User: Which surface of the target does this nanobody cover? The target is a putative pre-16S rRNA nuclease from Candidatus Amesbacteria.

Target sequence: MNYLGIDYGLKKTGLAIADGPLAEPLAIVDTDTVLTYLTHIIEKLGIDELVIGQPEGEIAPQVRKFADEKLTALRLPVHVVDETLSSADARRALLHTTQSRRKAGEHAVAAALILQSWLDSDRRKL

Starting nanobody: QVQLVESGGGLVQAGGSLRLSCAASGSTSGIDIMGWYRQAPGKQRELVAAITDGGITNYGDFVKGRFTISRGNAKNTVYLQMNSLSVEDTAVYYCAAFILRIFEPSKDYWGQGTQVTVSS

Predicted structure:
């Protein structure tokens, strides 16, 4: 079962993948073209299900709209990982304070954390 | 570095057809996806059509079977056949190339755009 994790941001979107119990960072793409990348990745890597973080705060409506309107059109199961404000703030603070401020890691690592939370939860039991 | 050059835009009457072409040059061997986006005044840029290096296509919802993306033999040229054009198709059409990268930001390359104007 191949899962794709998604950390949707206003300008950049991070992506992560799991084909087993461990999520790994995959890519960082521009949000305004994210669907073009998603269709490519789904086909090339055989993605079966999507996992997206639902943050709290100001970006939440945009994430909900994206998931409801765009991700559902991909005709794959979409799992939403709810993030509390304090949890989301702690994760952002941790990612921001790492000495690894390399562009390659920040959003993709966030996507991997979101996907790992889903993989570790009882909710993915069928 | 990838450079993209569009051609084939212009003025056409409603119900008519146009064929857009785009040629990529430079470091083209890493391109994962090529395609077309469009932007009308006051609107956000939106996907028209995309084709992967494996030949899988994707279209914007508004296309409704009217447009077809295809790739040239060398895989560094893409075409957009646009049929049954309506006034709502009036926009600047941008060729795009997308390079997916791991641990680095992916790279989006854009042409300068070609105007398509559909008159009623």
């Amino acid at each position: 079962m191949n899962y794709l994790g998604i950390d949707y941001g206003l300008k950049k979107t991070g992506l992560a993948i799991a084909d087993g119990p461990l999520a790994e960072p995959l890519a960082i793409v521009d949000t305004d073209t994210v669907l073009t990348y998603l269709t490519h990745i789904i086909e090339k890597l055989g993605i079966d299900e999507l996992v997206i973080g639902q943050p709290e705060g100001e970006i939440a409506p945009q994430v909900r709209k994206f998931a409801d309107e765009k991700l559902t059109a991909l005709r794959l199961p979409v799992h939403v990982v709810d993030e509390t404000l304090s949890s989301a703030d702690a994760r952002r603070a941790l990612l921001h304070t790492t000495q690894s401020r390399r562009k390659a890691g920040e959003h993709a690592v966030a996507a991997a954390l979101i996907l790992q939370s889903w993989l570790d939860s009882d909710r993915r039991k069928l | 570095q990838v450079q993209l050059v569009e051609s084939g835009g212009g003025l056409v009457q409603a119900g008519g057809s146009l064929r857009l072409s785009c040629a990529a040059s430079g470091s083209t061997s890493g391109i994962d996806i090529m395609g077309w986006y469009r932007q009308a005044p006051g609107k956000q840029r939106e996907l028209v059509a995309a084709i992967t290096d494996g030949g899988i296509t994707n279209y914007g919802d508004f296309v409704k079977g009217r447009f077809t993306i295809s790739r040239g033999n060398a895989k560094n040229t893409v075409y957009l056949q646009m049929n049954s054009l309506s006034v709502e198709d009036t926009a600047v059409y941008y060729c795009a190339a997308f390079i997916l990268r791991i641990f680095e930001p992916s790279k989006d390359y854009w042409g300068q755009g070609t105007q398509v104007t559909v008159s009623s």

Model: It covers one face of a helix, from target T36 to K44, along with the preceding strand and the loop carrying target D32 and T33. CDR1 and CDR2 lie on the helix, CDR3 spans helix and strand, and framework residues meet the loop. Numbering is sequential along each chain, not by an antibody scheme. The structures, and every verdict on whether a mutation strengthens binding, weakens it or leaves it alone, are computed rather than measured.

User: What does F103→W in the binder's CDR3 do?

Model: The variant is predicted to bind worse than the start. Phenylalanine rests against target P25, and tryptophan keeps that contact while also reaching target R101 and V109. The added contacts do not explain the loss, though the larger ring may be awkward for the loop to accommodate. The start remains the running best.

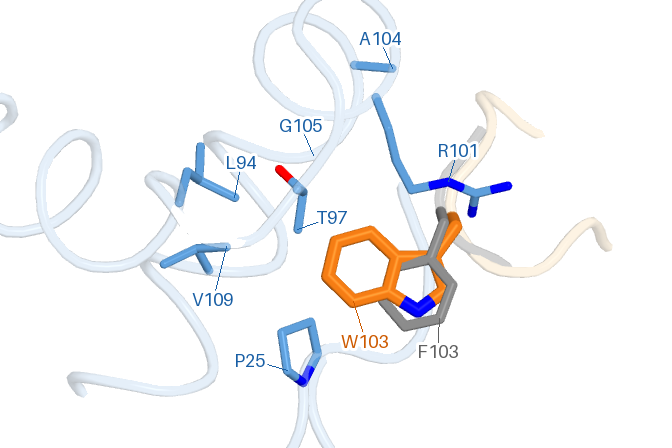
F103→W near target P25, R101 and V109, with the old side chain in gray, the new one in orange and target residues in blue. Each close-up shows one of several predicted models, with close polar atoms joined by dashes; the description keeps to bonds found in a majority of the models.

User: And D32→L in CDR1?

Model: Predicted affinity falls sharply. Binder D32 lies against target H40 and forms a salt bridge with target K44, whereas the leucine variant cannot be placed reliably on the target. Leucine is similar in size but uncharged, so losing the charge pairing is a plausible cause. Aspartate stays.

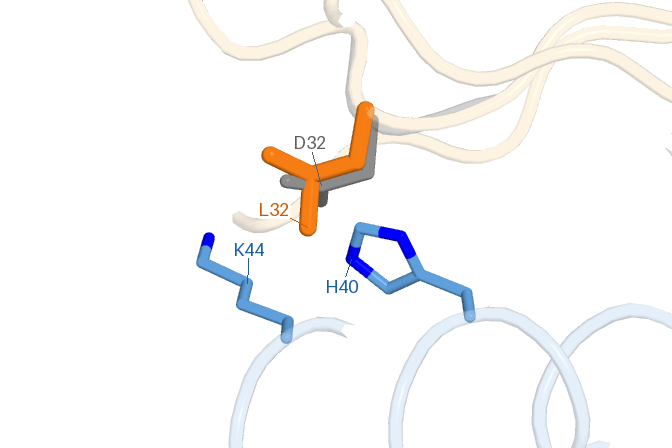
D32→L laid onto the earlier design's pose, beside target H40 and K44.

User: How does S106→I in CDR3 fare?

Model: It is expected to be a far weaker binder and is set aside. Serine makes a backbone-to-backbone hydrogen bond with target I28, bonds to that same backbone through its hydroxyl, and nestles against target V29 and Y37. Isoleucine yields no dependable pose. It has no hydroxyl, and its branched side chain probably crowds the strand.

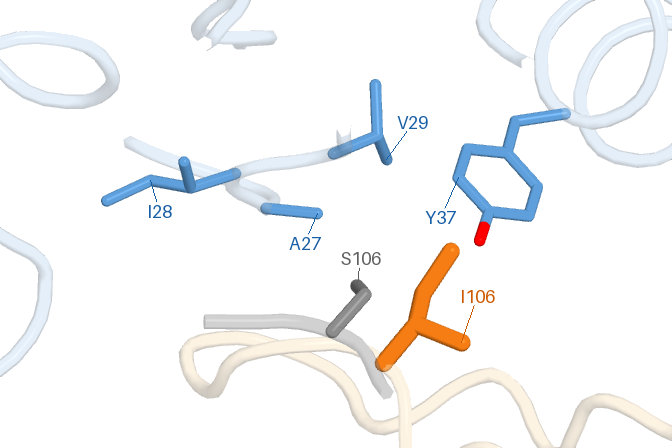
S106→I among target A27, I28, V29 and Y37.

User: What about F98→L, also in CDR3?

Model: This variant is predicted to bind more tightly and becomes the running best. Leucine touches the same target residues as phenylalanine: T33, T36 and Y37. Nearby, the backbone of binder I99 gains a hydrogen bond to target Y37 and binder D108 settles against target T33, while binder N58 loses contact with target T39. A smaller hydrophobic side chain may let CDR3 sit closer to the helix.

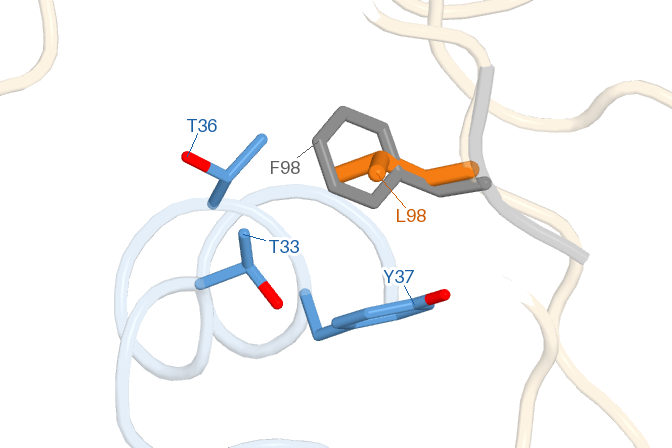
F98→L facing target T33, T36 and Y37.

User: With L98 in place, what happens with D108→W in CDR3?

Model: Predicted affinity is much lower, so D108 stays. The aspartate hydrogen-bonds to target T33 and Y37 and sits snugly against both, despite the like charge of target D30 nearby. With tryptophan, the modelled complex is uncertain. A bulky ring presumably cannot reproduce the carboxylate's bonds to those two hydroxyls.

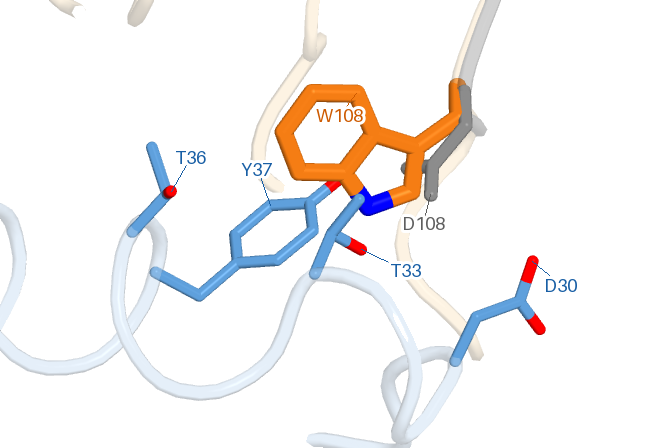
D108→W superimposed on the earlier design's pose, with target D30, T33, T36 and Y37.

User: What does the trial of S106→F show?

Model: The variant is predicted to bind far more weakly than the running best and is dropped. No trustworthy pose emerges. Phenylalanine removes the hydroxyl that bonds to the target I28 backbone, and its ring is probably too large for the space beside target V29 and Y37.

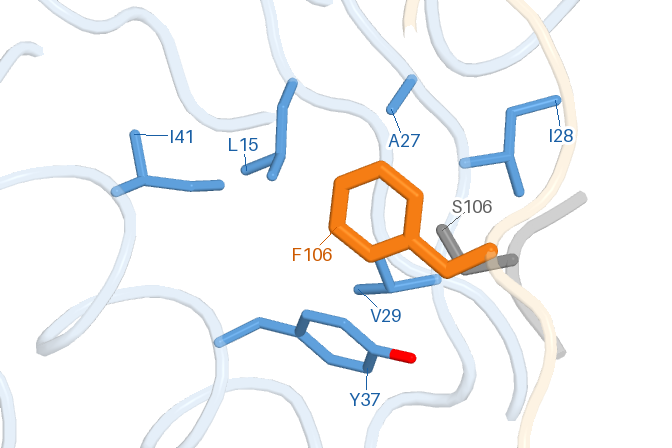
S106→F with target I28, V29, Y37 and their neighbors.

User: And D53→Y in CDR2?

Model: A much weaker binder is expected. In the running best, binder D53 forms a salt bridge with target K44. Tyrosine gives no convincing placement, so its contacts are unknown, and either the lost charge or the added bulk could be responsible. D53 is kept.

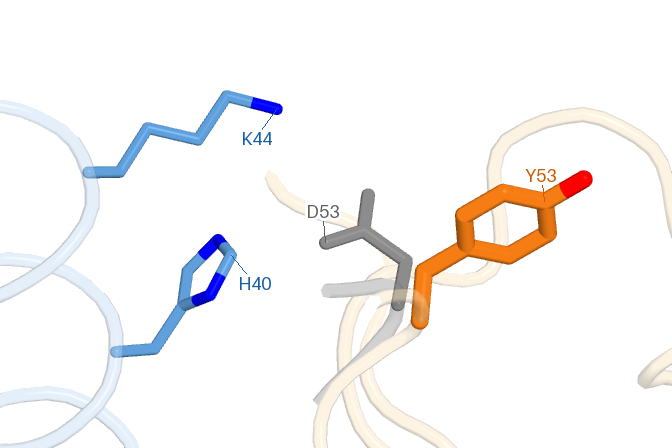
D53→Y laid over the earlier design's pose, near target H40 and K44.

User: How about D108→F?

Model: Predicted affinity falls steeply, leaving the running best unchanged. Phenylalanine cannot make aspartate's hydrogen bonds to target T33 and Y37, and the binder's position becomes uncertain. Any relief from removing a negative charge near target D30 seems too small to compensate.

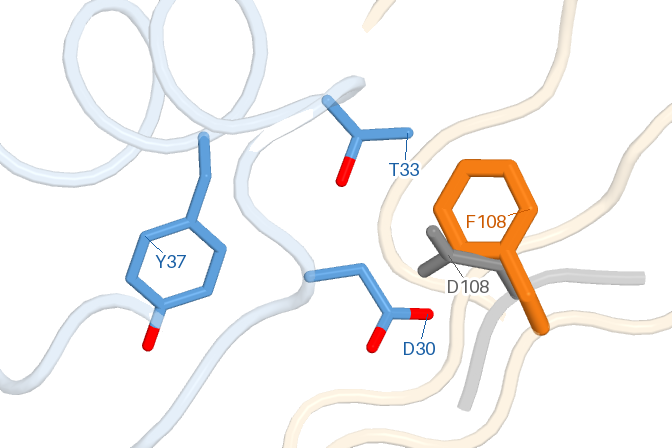
D108→F beside target D30, T33 and Y37.

User: What does S106→T do?

Model: It is predicted to bind far worse, so serine stays. Threonine retains a hydroxyl and adds only a methyl group, yet it too lacks a reliable pose. This suggests that a hydroxyl is not enough, and that serine's fit against target I28, V29 and Y37 leaves no room for a branch.

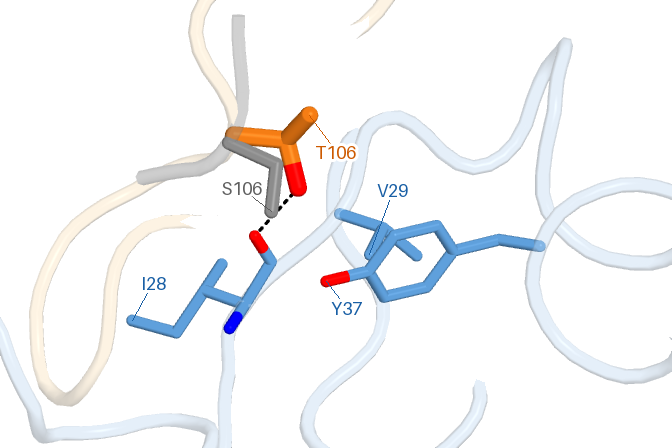
S106→T next to target I28, V29 and Y37.

User: And L100→V in CDR3?

Model: Predicted affinity is far lower, and the mutation is not kept. Leucine touches both Y37 and I41 on the target helix, but the shorter valine reaches only Y37. Binder D108 also loses its packing against target T33. The position appears to need enough length to cover this hydrophobic patch.

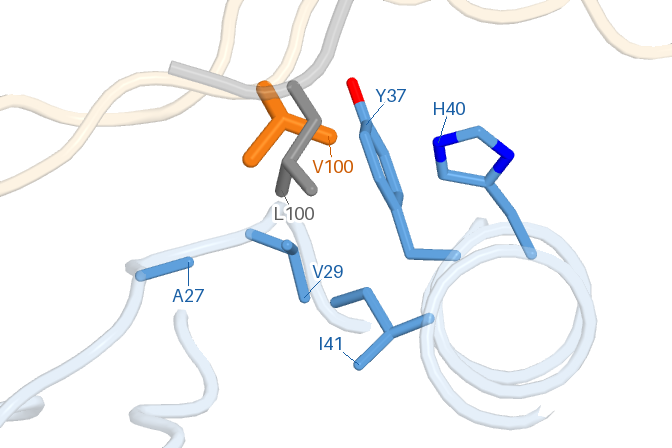
L100→V with target A27, V29, Y37, H40 and I41.

User: What happens with F103→G?

Model: Predicted affinity rises, and the running best now carries G103 along with L98. Before this mutation, the phenylalanine only grazes target P25 and L26. Glycine instead makes a backbone-to-backbone hydrogen bond with target L26. Shedding a little-used ring and gaining flexibility probably lets the loop pair with the strand, which also fits the poorer prediction for tryptophan.

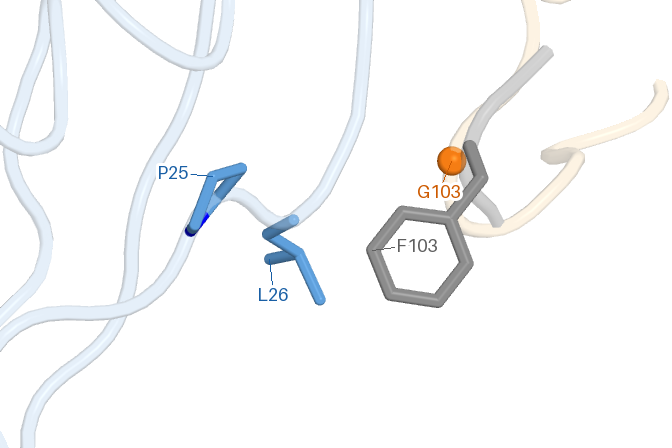
F103→G alongside target P25 and L26.

User: How does T52→S in CDR2 compare?

Model: Predicted affinity is about the same, and T52 is retained. Threonine leans on target H40, while serine, one methyl group smaller, only brushes it. That bit of packing seems to contribute little.

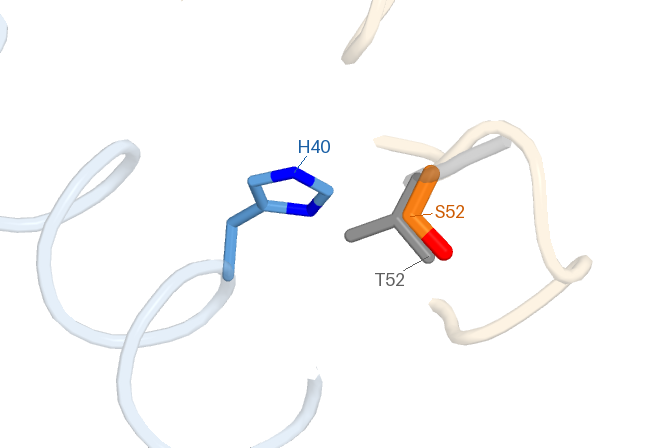
T52→S beside target H40.

User: What about D108→R?

Model: The variant is predicted to bind much more weakly and is discarded. Arginine forms salt bridges with target D30 and D32 and still touches T33, but the hydrogen bonds to target T33 and Y37 vanish. Target Y37 also loses its contact with binder I33 and its bond to the binder I99 backbone, and binder L98 parts from target T33. The new charge pairs apparently cannot make up for disturbing the center of the interface.

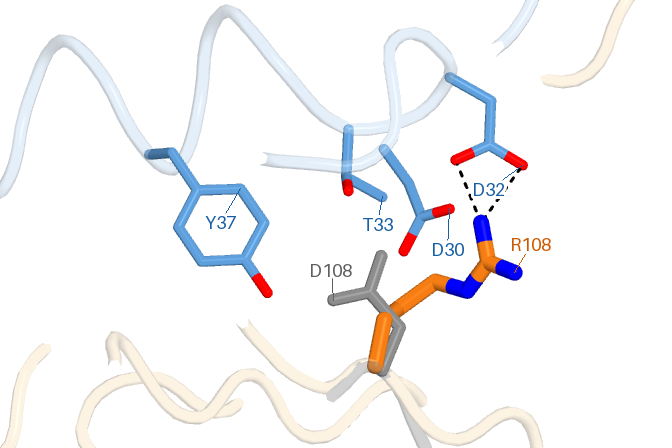
D108→R with target D30, D32, T33 and Y37.

User: And N58→G in CDR2?

Model: It is expected to be a far weaker binder, so N58 stays. In the current running best, the asparagine again lies against target T39, while the glycine variant has no well-defined pose. One contact hardly explains so large an effect, and glycine may also loosen the binder's own backbone here.

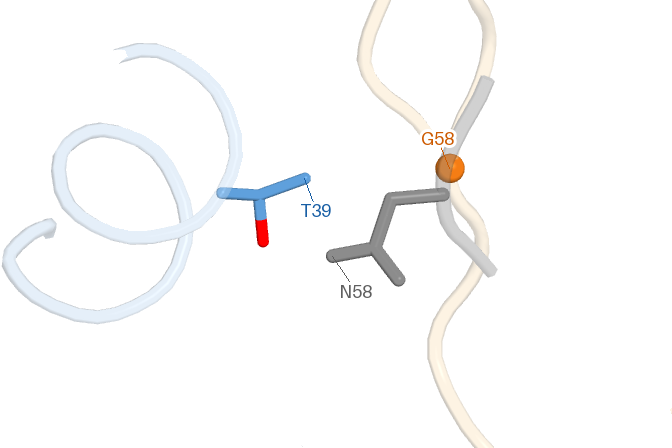
N58→G near target T39.

User: What does S106→I do now that L98 and G103 are present?

Model: Once more, predicted affinity falls a long way, and the running best stands. Serine's hydroxyl bond to target I28 is unavailable to isoleucine, and no credible complex results. The two accepted mutations do not seem to make this spot more tolerant.

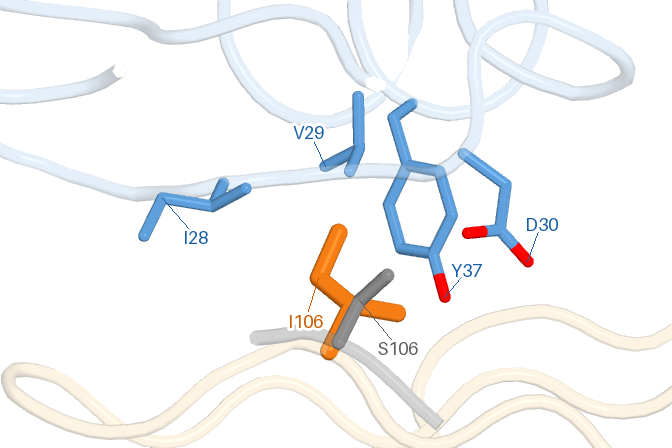
S106→I placed on the earlier design's pose, with target I28, V29, D30 and Y37.

User: And S106→G?

Model: It is predicted to bind worse, though the drop is milder than with the larger replacements. Glycine keeps the backbone-to-backbone bond with target I28 but gives up the hydroxyl's bond and the contacts with target V29 and Y37. Small size probably preserves the backbone pairing, with serine's side chain adding further grip. Serine is retained.

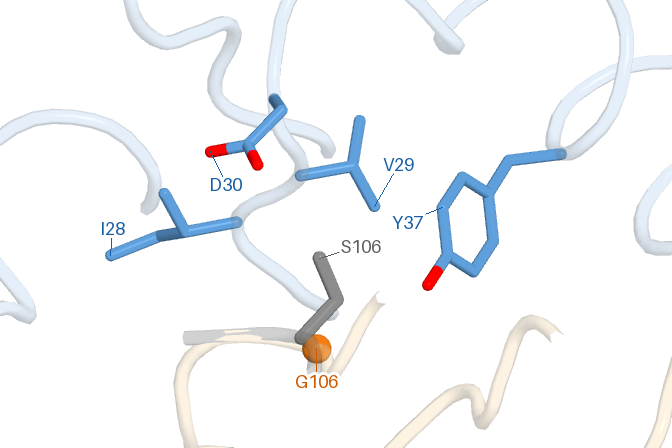
S106→G against target I28, V29, D30 and Y37.

User: How does L98→N turn out?

Model: Predicted affinity is much lower, so leucine stays. Of leucine's partners on the target, T33, T36 and Y37, asparagine keeps only Y37. Binder S106 and D108 also lose their packing against target V29 and T33, respectively. There are gains elsewhere: binder R45 and D53 form salt bridges with target D32 and K44, and binder A50 meets target T36. These seem a poor trade for a nonpolar side chain in the middle of the interface.

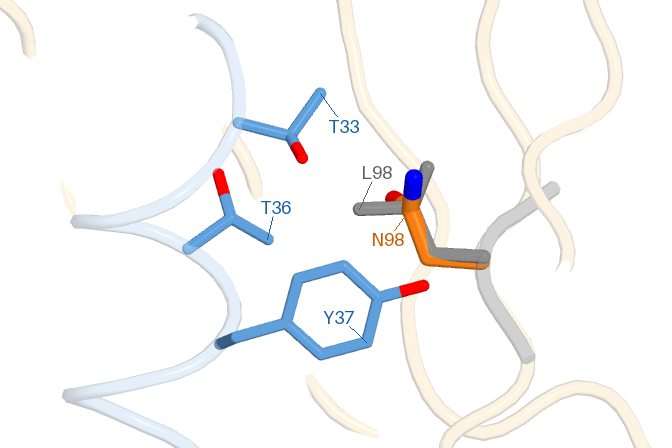
L98→N facing target T33, T36 and Y37.

User: What about P105→V in CDR3?

Model: The variant is predicted to bind about as well as the running best, which keeps its proline. Proline only skims target I28, whereas valine rests against it, and binder E104 gains a backbone-to-backbone hydrogen bond with the same residue. The contacts do not explain why this brings no clear benefit.

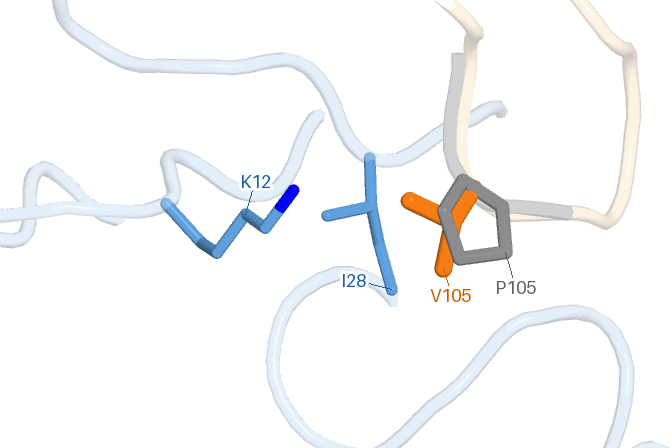
P105→V near target K12 and I28.

User: Which design is best overall?

Model: It is the one carrying F98→L and F103→G, which is predicted to bind far better than the start and has a confidently modelled interface.

Its sequence is: QVQLVESGGGLVQAGGSLRLSCAASGSTSGIDIMGWYRQAPGKQRELVAAITDGGITNYGDFVKGRFTISRGNAKNTVYLQMNSLSVEDTAVYYCAALILRIGEPSKDYWGQGTQVTVSS

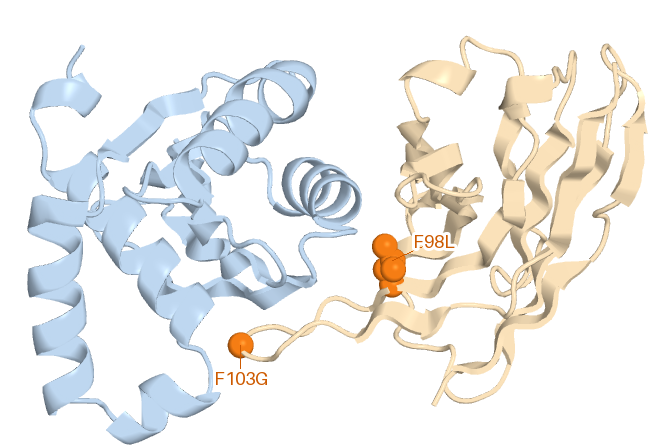
The whole final complex, with the target in pale blue, the binder in pale orange and the side chains that differ from the start as orange spheres.

User: What does this target want from a binder?

Model: The predictions favor a close fit around target T33, T36 and Y37, supplied mainly by CDR3. At binder position 98, leucine does better than an aromatic ring or a polar amide. At 100, leucine has the reach to touch target I41. At 108, aspartate hydrogen-bonds to target T33 and Y37 and is preferred over aromatics or arginine, even with target D30 close by. Binder I33, Y37 and W110 also line this patch, but no trial tests them.

Along the target strand, the predictions favor small residues that allow backbone pairing: glycine at binder 103 opposite target L26, and serine at 106 opposite target I28. Along the helix, they favor keeping binder N58, plus binder D32 and D53 near target K44, although neither aspartate's salt bridge appears in the final model. Binder positions 52 and 105 tolerate serine and valine, respectively.

The changes to avoid are added bulk or branching at binder 106, a shorter side chain at 100, and trading central packing and hydrogen bonds for salt bridges at the edge.